# Minibinder edits against a CheX-like domain

A proline, the first of two in a row, sat in a target loop between two strands, beside a helical face that mixed hydrophobic and acidic side chains. This site belonged to a chemotaxis phosphatase CheX-like domain-containing protein from Eubacteriales, and a 66-residue minibinder faced it with helices 1 and 3. All structures and binding effects described here were predicted by computation, and none was measured.

Target sequence: MNNKYINGFIQAIATVFESFSGRRINCRQVNCISKNNCANDILVMIGLIGDVNGSFYMSMNAEIGQQLASELLGGIEINEVDELVASAVSELCNMIIGNACSAISSDSVHVDITPPTVMLGEQAEYNDENTFYNIPVELEQLGIIDFDLNLKTA

Starting binder sequence: MREALERFRGYLEARIRQYFDYSFRELRKLGVRTPAEAERILTGDVNYVYLLKAYDEVERMLEAMN

The two are predicted to dock like this:
Amino acid sequence: MNNKYINGFIQAIATVFESFSGRRINCRQVNCISKNNCANDILVMIGLIGDVNGSFYMSMNAEIGQQLASELLGGIEINEVDELVASAVSELCNMIIGNACSAISSDSVHVDITPPTVMLGEQAEYNDENTFYNIPVELEQLGIIDFDLNLKTA
Amino acid sequence: MREALERFRGYLEARIRQYFDYSFRELRKLGVRTPAEAERILTGDVNYVYLLKAYDEVERMLEAMN
């Protein structure tokens, strides 16, 4: 098991949420899962390419996405999951992955990322049948965001 | 509020450029030769469109504050 990469991602998640929203996080137990259709309203995916390959998913319900988007936009009221929410949560995900990749990268390890892909709806889903590390993260006074990570050394 | 919106607009500008540059590079592999052709294809890409719409909305919000 490659604990160095997982811990880098957990640290990046904490850094971004504490920096951006002032929320403390509580990382719940990390689980190993086979990913099926997700029962969340918002799903963001970023691909990793390079010396480490894989997929990073961030998913949350509509209320959490709306609140995070409102916070990013300086407190603007957001009443539905729309392009502002999609763009805001994608940027948070992008900040997390950028932080995580900086923590993982070294003179001998280089990783690049794809642009984020967002899926919205009553129930966002994806058809990635890989095994994932599921990292449920509780955000202080907001709720739980699920992060799913599949990483392979090239 | 205004400062947060200006910062977010900057993020959107960077992401739109990143998305387009990445997409055009991939589309060139499939025979797409010009930025105009790539842009026409990307009007059907929901994630690219989300970025453009978000940018327009943030611009409208900032203009309403002036």
């Amino acid at each position: 098991m490659n604990n160095k990469y997982i811990n880098g991602f957990i640290q990046a998640i904490a850094t971004v949420f504490e920096s951006f929203s002032g929320r403390r996080i509580n990382c719940r137990q990390v689980n190993c899962i086979s990913k099926n259709n997700c029962a969340n309203d918002i799903l963001v995916m970023i691909g990793l390419i390079g010396d480490v390959n894989g997929s990073f998913y961030m998913s949350m319900n509509a209320e959490i996405g709306q609140q995070l988007a409102s916070e990013l936009l300086g407190g603007i009221e957001i009443n539905e999951v729309d392009e502002l929410v999609a763009s805001a949560v994608s940027e948070l995900c992008n900040m997390i992955i950028g932080n995580a990749c900086s923590a993982i990268s070294s003179d001998s390890v280089h990783v690049d990322i794809t642009p984020p892909t967002v899926m919205l709806g009553e129930q966002a889903e994806y058809n990635d049948e890989n095994t994932f590390y599921n990292i449920p993260v509780e955000l202080e006074q907001l709720g739980i965001i699920d992060f799913d990570l599949n990483l392979k050394t090239a | 509020m205004r400062e947060a919106l200006e910062r977010f607009r900057g993020y959107l500008e960077a992401r739109i450029r990143q998305y387009f540059d990445y997409s055009f590079r991939e589309l060139r592999k499939l025979g797409v030769r010009t930025p105009a052709e790539a842009e026409r294809i990307l009007t059907g890409d929901v994630n690219y469109v989300y970025l453009l719409k978000a940018y327009d909305e943030v611009e409208r919000m900032l203009e309403a504050m002036n």

A script chose the edits. Each candidate was made from the incumbent, the best design up to that point, and compared with it.

## Helix 1, from the proline loop to the helical face

Candidate 1 put tryptophan in place of the binder's Tyr22, which likely made it a tighter binder. The tyrosine, on helix 1, had rested against the target's loop residues Thr114 and Pro115. Tryptophan kept those contacts and also reached Ile49, Asp112 and Ile113 on the target's strands. Its larger ring system probably covered a partly hydrophobic surface that tyrosine had left exposed. This candidate became the incumbent.

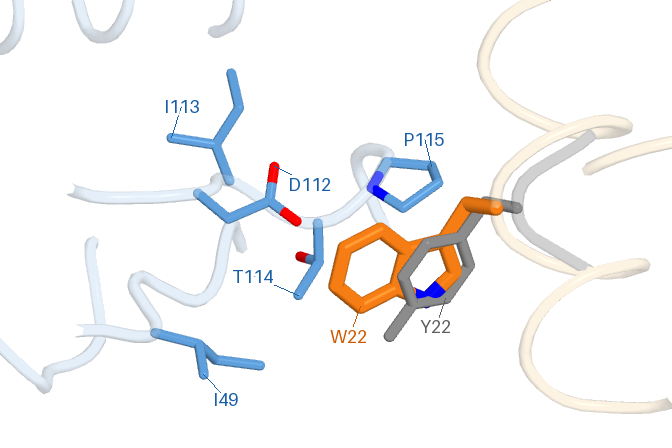
Tryptophan (orange) in place of the binder's Tyr22 (gray), with target residues Ile49, Asp112, Ile113, Thr114 and Pro115 in blue. In every panel, a dashed line is a polar contact in that particular model; only those that persist from model to model count as bonds in the text.

Candidate 2 had phenylalanine in place of Tyr11, also on helix 1, a substitution predicted to be neutral for affinity. The incumbent's tyrosine lay against the target's Glu91, while phenylalanine touched both Glu91 and Met95. Tyrosine had reached Met95 in the starting model too, so the two rings seemed to do similar work, with little need for the hydroxyl. The edit was not kept.

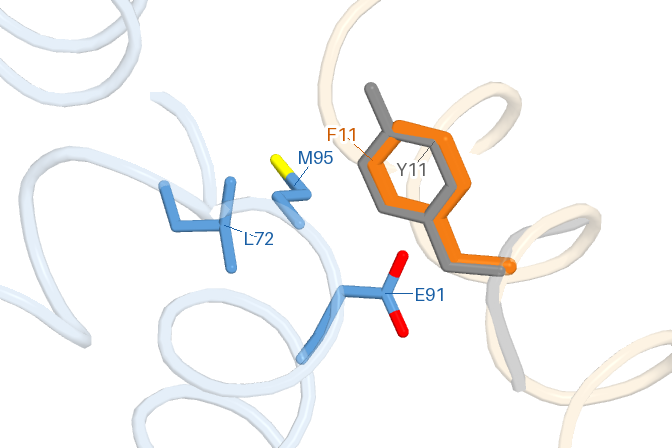
Phenylalanine in place of the binder's Tyr11, near target residues Leu72, Glu91 and Met95.

## Helix 3 and the acidic patch

Candidate 3 combined isoleucine in place of Asn47, valine in place of Tyr50 and arginine in place of Ala54, all on helix 3. The predicted consequence was greatly weakened binding. Asn47 had hydrogen-bonded to the backbone of the target's Val118, Tyr50 had covered the target's Glu83, Ala86 and Leu120, and Ala54 had sat against its Glu83 and Leu84. The variant could not be placed reliably on the target, so its contacts were unknown. A lost polar side chain, a missing ring and crowding at position 54 were all plausible causes. The incumbent stayed.

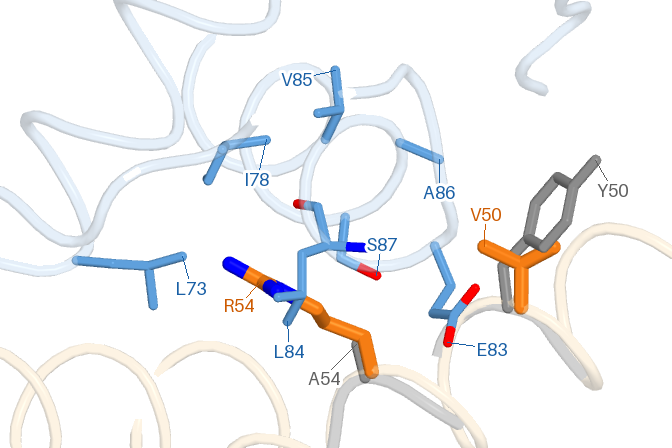
Valine in place of Tyr50 and arginine in place of Ala54, with the variant laid onto the earlier pose near target residues Glu83, Leu84, Ala86 and Ser87.

Candidate 4 had histidine in place of Tyr19 on helix 1 and arginine in place of Glu57 on helix 3. In the prediction, the pair appeared highly beneficial to binding. Histidine rested on the target's Pro115, as tyrosine had. Glu57 had touched only the target's Leu84, whereas arginine kept that contact, lay along Glu83 and formed salt bridges with Asp82 and Glu83. Turning a negative charge positive beside these acidic residues was the likelier explanation, although neither edit was tested alone. Both passed into the new incumbent.

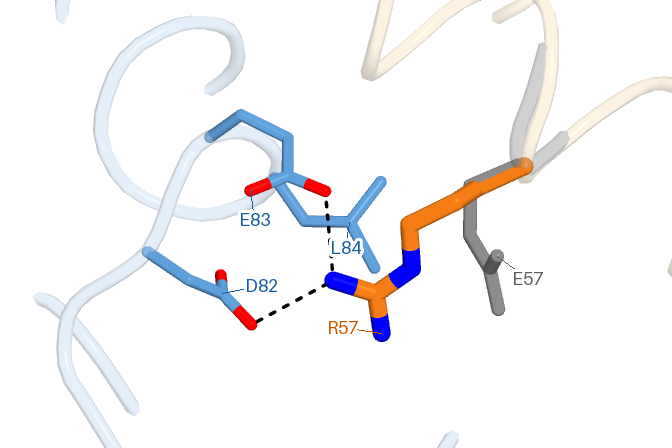
Arginine in place of the binder's Glu57, with target residues Asp82, Glu83 and Leu84.

Candidate 5 carried glutamine in place of Tyr11, isoleucine in place of Leu51 and glutamate in place of Arg57. Its modelled grip on the target loosened greatly. The incumbent's Tyr11 touched the target's Phe20, Glu91 and Met95, of which glutamine retained only Glu91. Glutamate at 57 gave up the salt bridges and met only the target's Leu84, while either residue at 51 merely grazed its Ser87. Elsewhere, the binder's Tyr50 gained a backbone hydrogen bond to Ser87, and Ala54 gained contact with Leu84. Lost hydrophobic cover and lost charge pairing probably outweighed these additions, and the edits were dropped.

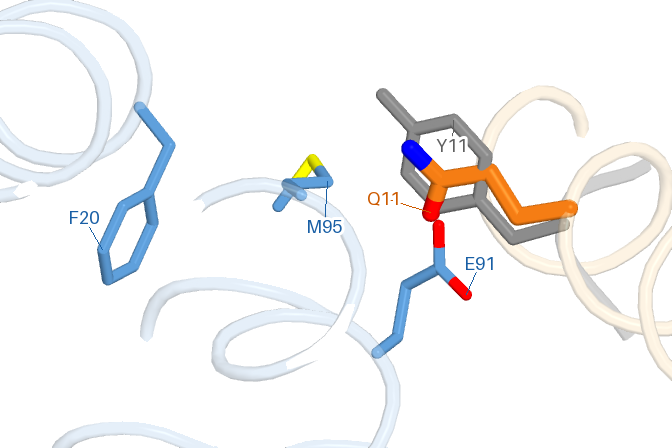
Glutamine in place of the binder's Tyr11, with target residues Phe20, Glu91 and Met95.

## The target's strands and their neighbors

Candidate 6 put arginine in place of each of Gln18, Trp22 and Tyr50. Carrying these edits, it was probably a much weaker binder than the incumbent. Position 18, on helix 1, only skimmed the target before and after. Arg22 kept the target's Pro115 but gave up Ile49, Ile113 and Thr114. Arg50 still touched the target's Glu83 and Leu120, and exchanged the Ala86 contact for a hydrogen bond to the Val118 backbone.

Other contacts shifted as well. The binder's Arg7 gained polar links to the target's Leu72 and Glu91, but Tyr11 left Met95, His19 left Pro115, and Arg15 lost its salt bridge to Glu91. Removing the tryptophan may have unsettled helix 1, though the three edits could not be separated. None was kept from this candidate.

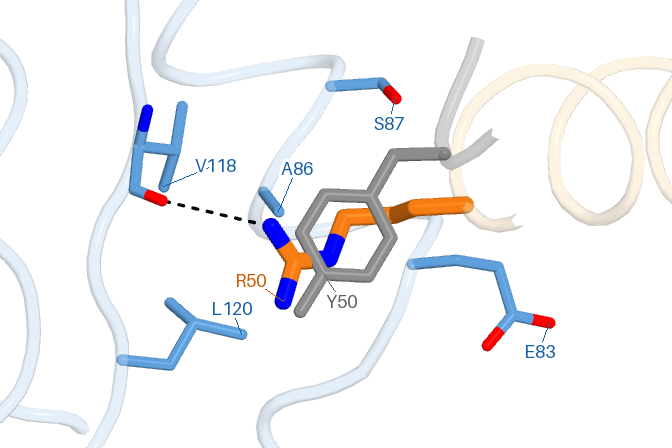
Arginine in place of the binder's Tyr50, with target residues Glu83, Ala86, Ser87, Val118 and Leu120.

Candidate 7 had phenylalanine in place of Tyr11, aspartate in place of Asn47 and arginine in place of Tyr50. Together they likely made the binder tighter than the incumbent. Phe11 preserved the contacts with the target's Phe20, Glu91 and Met95. Asp47 no longer packed against the target's Val118, but it kept the hydrogen bond to that backbone and the contact with Thr117. Arg50 again lost Ala86, held Glu83 and Leu120, and added its own bond to the Val118 backbone.

Since phenylalanine alone had been neutral earlier, the gain plausibly came from helix 3, without either edit there earning sole credit. The result also suggested that Arg50 had not been the main problem in candidate 6. This candidate became the incumbent, with all three edits.

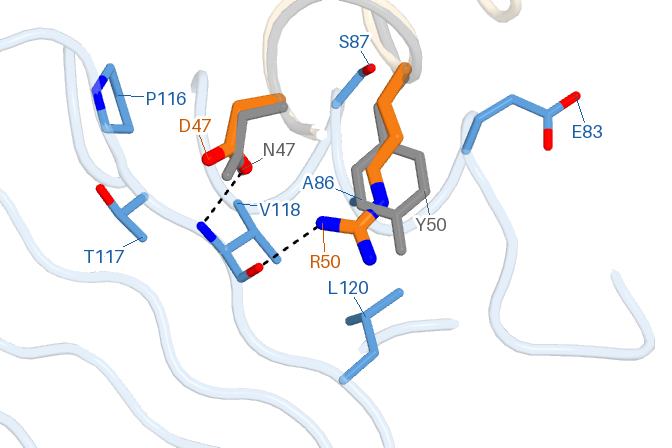
Arginine in place of Tyr50 and aspartate in place of Asn47, with target residues including Glu83, Thr117, Val118 and Leu120.

## The ends of helix 1

Candidate 8 placed tyrosine instead of Leu5, near the start of helix 1, and the substitution was computed to leave affinity about the same. Both side chains lay against the target's Leu73 and Ile76, so the larger ring found no new partner. The binder's Arg57 stopped packing against the target's Glu83, and Met61 lost Ile76, with no evident cost. Leucine was retained.

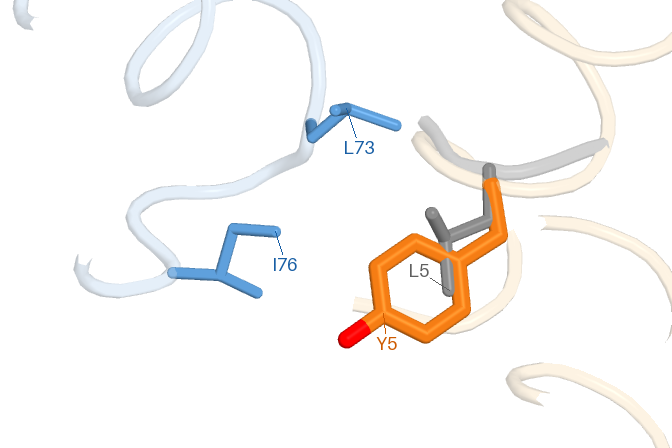
Tyrosine in place of the binder's Leu5, with target residues Leu73 and Ile76.

Candidate 9 had valine in place of Arg25, farther along helix 1. The predicted consequence was preserved binding. The arginine had formed a salt bridge with the target's Asp112, whereas valine made no lasting contact. Elsewhere, the binder's Arg7 came against the target's Phe20. The bridge apparently contributed little, as is common for charge pairs exposed to water at an interface's edge. The incumbent was unchanged.

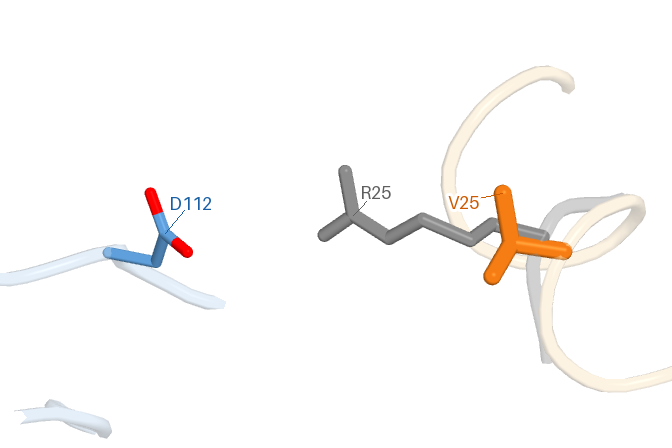
Valine in place of the binder's Arg25, near the target's Asp112.

## Across both contact helices

Candidate 10 put histidine in place of Arg50, an edit that appeared detrimental to predicted binding. Histidine still touched the target's Glu83, but lost both Leu120 and the hydrogen bond to the Val118 backbone. The shorter side chain probably could not span the distance from the target's helix to its strand. Arginine stayed.

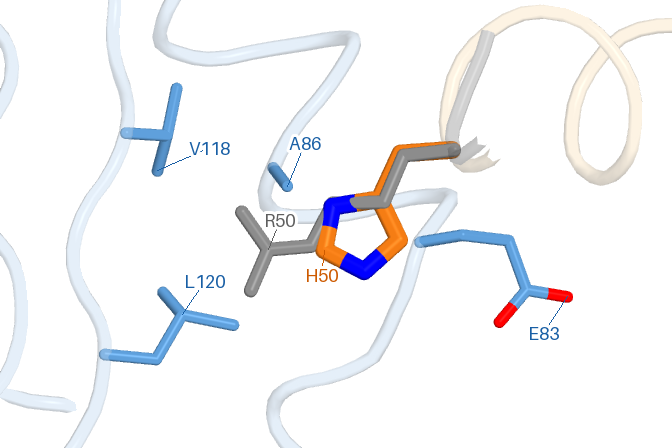
Histidine in place of the binder's Arg50, with target residues Glu83, Ala86, Val118 and Leu120.

Candidate 11 had tyrosine in place of Trp22 and serine in place of Arg57. Its predicted grip loosened sharply. The edits removed the broad ring covering the target's Ile49 and Asp112 through Pro115, along with the charge paired to its Asp82 and Glu83. No dependable binding position emerged, so new contacts could not be read. Weakening both helices' attachments at once was a reasonable interpretation, and the candidate was set aside.

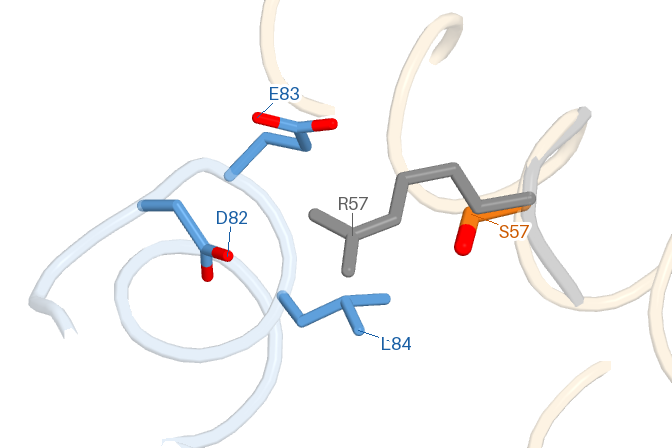
Serine in place of Arg57, with the variant laid onto the earlier pose beside target residues Asp82, Glu83 and Leu84.

Candidate 12 combined tyrosine in place of Met1, tryptophan in place of Phe8 and leucine in place of Met61. With these edits, the binder was predicted to be far weaker than the incumbent. At the binder's N-terminus, Tyr1 added the target's Gly75 to the Gly74 and Ile76 contacts. On helix 1, Trp8 kept the target's Leu72, Leu73 and Ala88, reached Glu91, and hydrogen-bonded to Ser87 where phenylalanine had packed against it. On helix 3, Leu61 only brushed the target's Ile76, on which methionine had rested. These contacts did not readily explain so large a loss, though tryptophan may have been too bulky for its place. The edits were discarded.

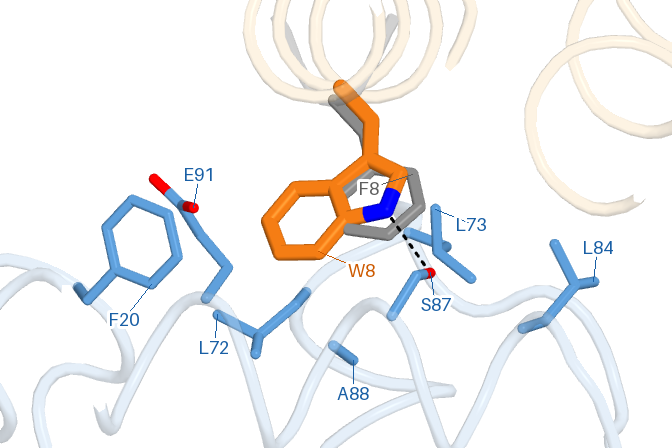
Tryptophan in place of the binder's Phe8, among target residues including Leu72, Leu73, Ser87, Ala88 and Glu91.

Candidate 13 had serine in place of Ala4 on helix 1, which likely made the binder neither tighter nor looser. Both small side chains touched the target's Leu73, and the added hydroxyl found no hydrogen-bond partner on the target. Alanine remained.

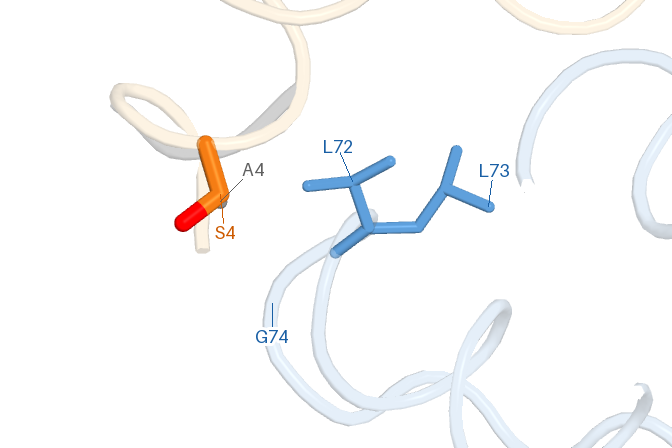
Serine in place of the binder's Ala4, near target residues Leu72, Leu73 and Gly74.

Candidate 14 carried arginine in place of Phe11, tryptophan in place of Arg50 and arginine in place of Lys53. These substitutions greatly reduced the computed affinity. Arg11 held none of the ring's contacts with the target's Phe20, Glu91 and Met95. Trp50 lost the target's Glu83, Val118 and Leu120 and only grazed Ser87. Arg53, on helix 3, made no stable contact where lysine had touched Glu83. Such widespread losses suggested that the binder had shifted as a whole, and no single edit could be blamed. The incumbent stood.

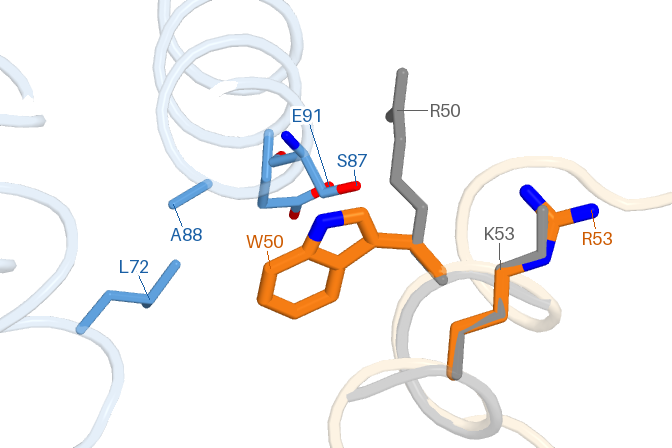
Tryptophan in place of Arg50 and arginine in place of Lys53, with the old binder laid onto the new pose near target residues Leu72, Ser87, Ala88 and Glu91.

Candidate 15 had arginine in place of Phe11 and tyrosine in place of Arg50. The expected consequence was weakened binding. Arg11 formed a salt bridge with the target's Glu91 but left Phe20 and Met95. Tyr50 kept the target's Glu83 and Leu120 and recovered Ala86, at the cost of the Val118 backbone bond. The new charge pair apparently did not repay the combined losses, and neither edit was kept.

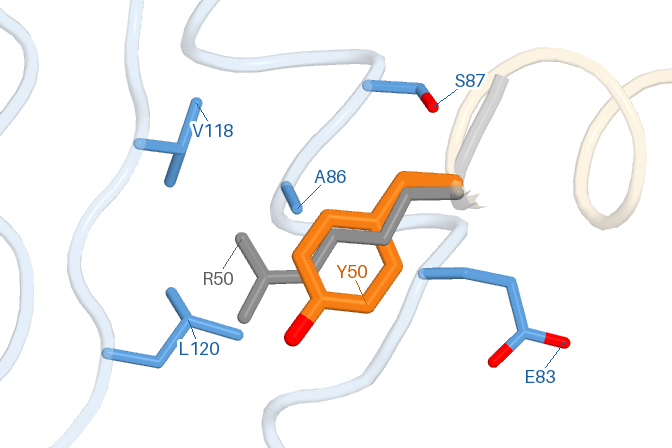
Tyrosine in place of the binder's Arg50, with target residues Glu83, Ala86, Ser87, Val118 and Leu120.

Candidate 16 put phenylalanine in place of Arg25, which appeared inconsequential for binding in the model. The salt bridge to the target's Asp112 disappeared, and the ring found no consistent contact of its own. As with valine, this suggested that position 25 carried little of the interface. Arginine was left in place.

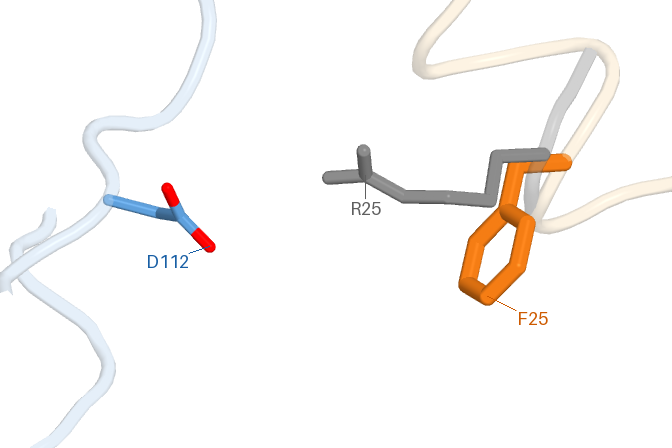
Phenylalanine in place of the binder's Arg25, near the target's Asp112.

Candidate 17 combined arginine in place of Met1, arginine in place of Phe11 and tyrosine in place of Trp22. Its modelled grip on the target loosened. Arg1 kept the target's Ile76 and hydrogen-bonded to the backbones of Gly74 and Gly75. Arg11 touched only the target's Glu91, and Tyr22 only its Thr114 and Pro115. The new bonds at the terminus probably could not offset the hydrophobic surface uncovered along helix 1. The incumbent was retained.

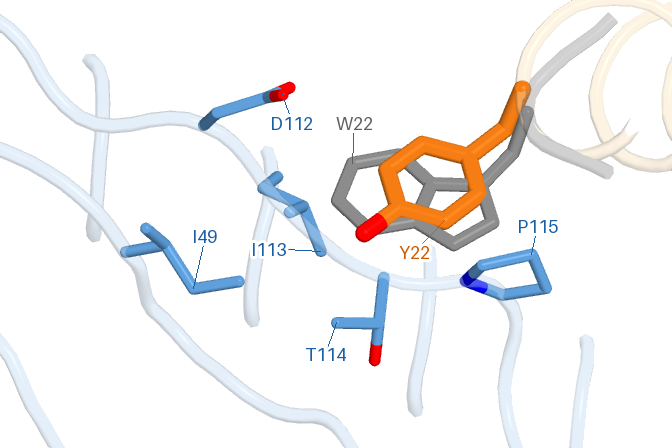
Tyrosine in place of the binder's Trp22, with target residues Ile49, Asp112, Ile113, Thr114 and Pro115.

## The whole interface

Candidate 7 was the best design overall. It differed from the start by Phe11, His19, Trp22, Asp47, Arg50 and Arg57, was predicted to bind far better, and had a confidently modelled interface.

Final binder sequence: MREALERFRGFLEARIRQHFDWSFRELRKLGVRTPAEAERILTGDVDYVRLLKAYDRVERMLEAMN

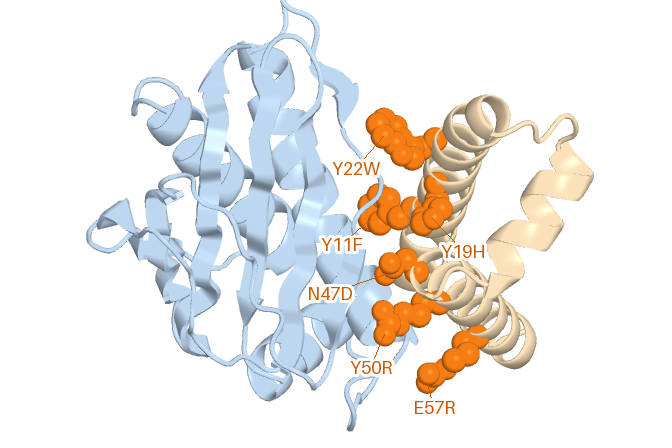
The final complex, with the target in pale blue, the binder in pale orange and the side chains that differ from the start as orange spheres.

On helix 1, the predictions favored a large aromatic side chain at binder position 22, where tryptophan spread from the target's Pro115 to Ile49 and Ile113. This was the only gain traced to a single edit. They also favored phenylalanine or tyrosine at 11, over the target's Phe20 and Met95, since every candidate with glutamine or arginine there fared worse, though always alongside other edits. The binder's Phe8 against the target's Leu72 and Leu73, Arg15 paired with Glu91, and His19 on Pro115 completed this face, but their individual contributions were untested.

On helix 3, the predictions favored arginine at binder position 57, facing the target's Asp82 and Glu83, on the evidence of combined edits. At 50 they favored a long hydrogen-bond donor able to reach the target's Leu120 and Val118 backbone, with arginine preferred to histidine. Asparagine or aspartate at 47 supplied another bond to that backbone. Binder positions 4, 5 and 25 tolerated the edits tried, without gain.

The changes to avoid, as far as the predictions showed, were shrinking the ring at 22, exchanging aromatic cover at 11 for a polar side chain, and removing the positive charge at 57. Extra bulk at 8 or 54 and tryptophan at 50 were also suspect, although each appeared only in combination.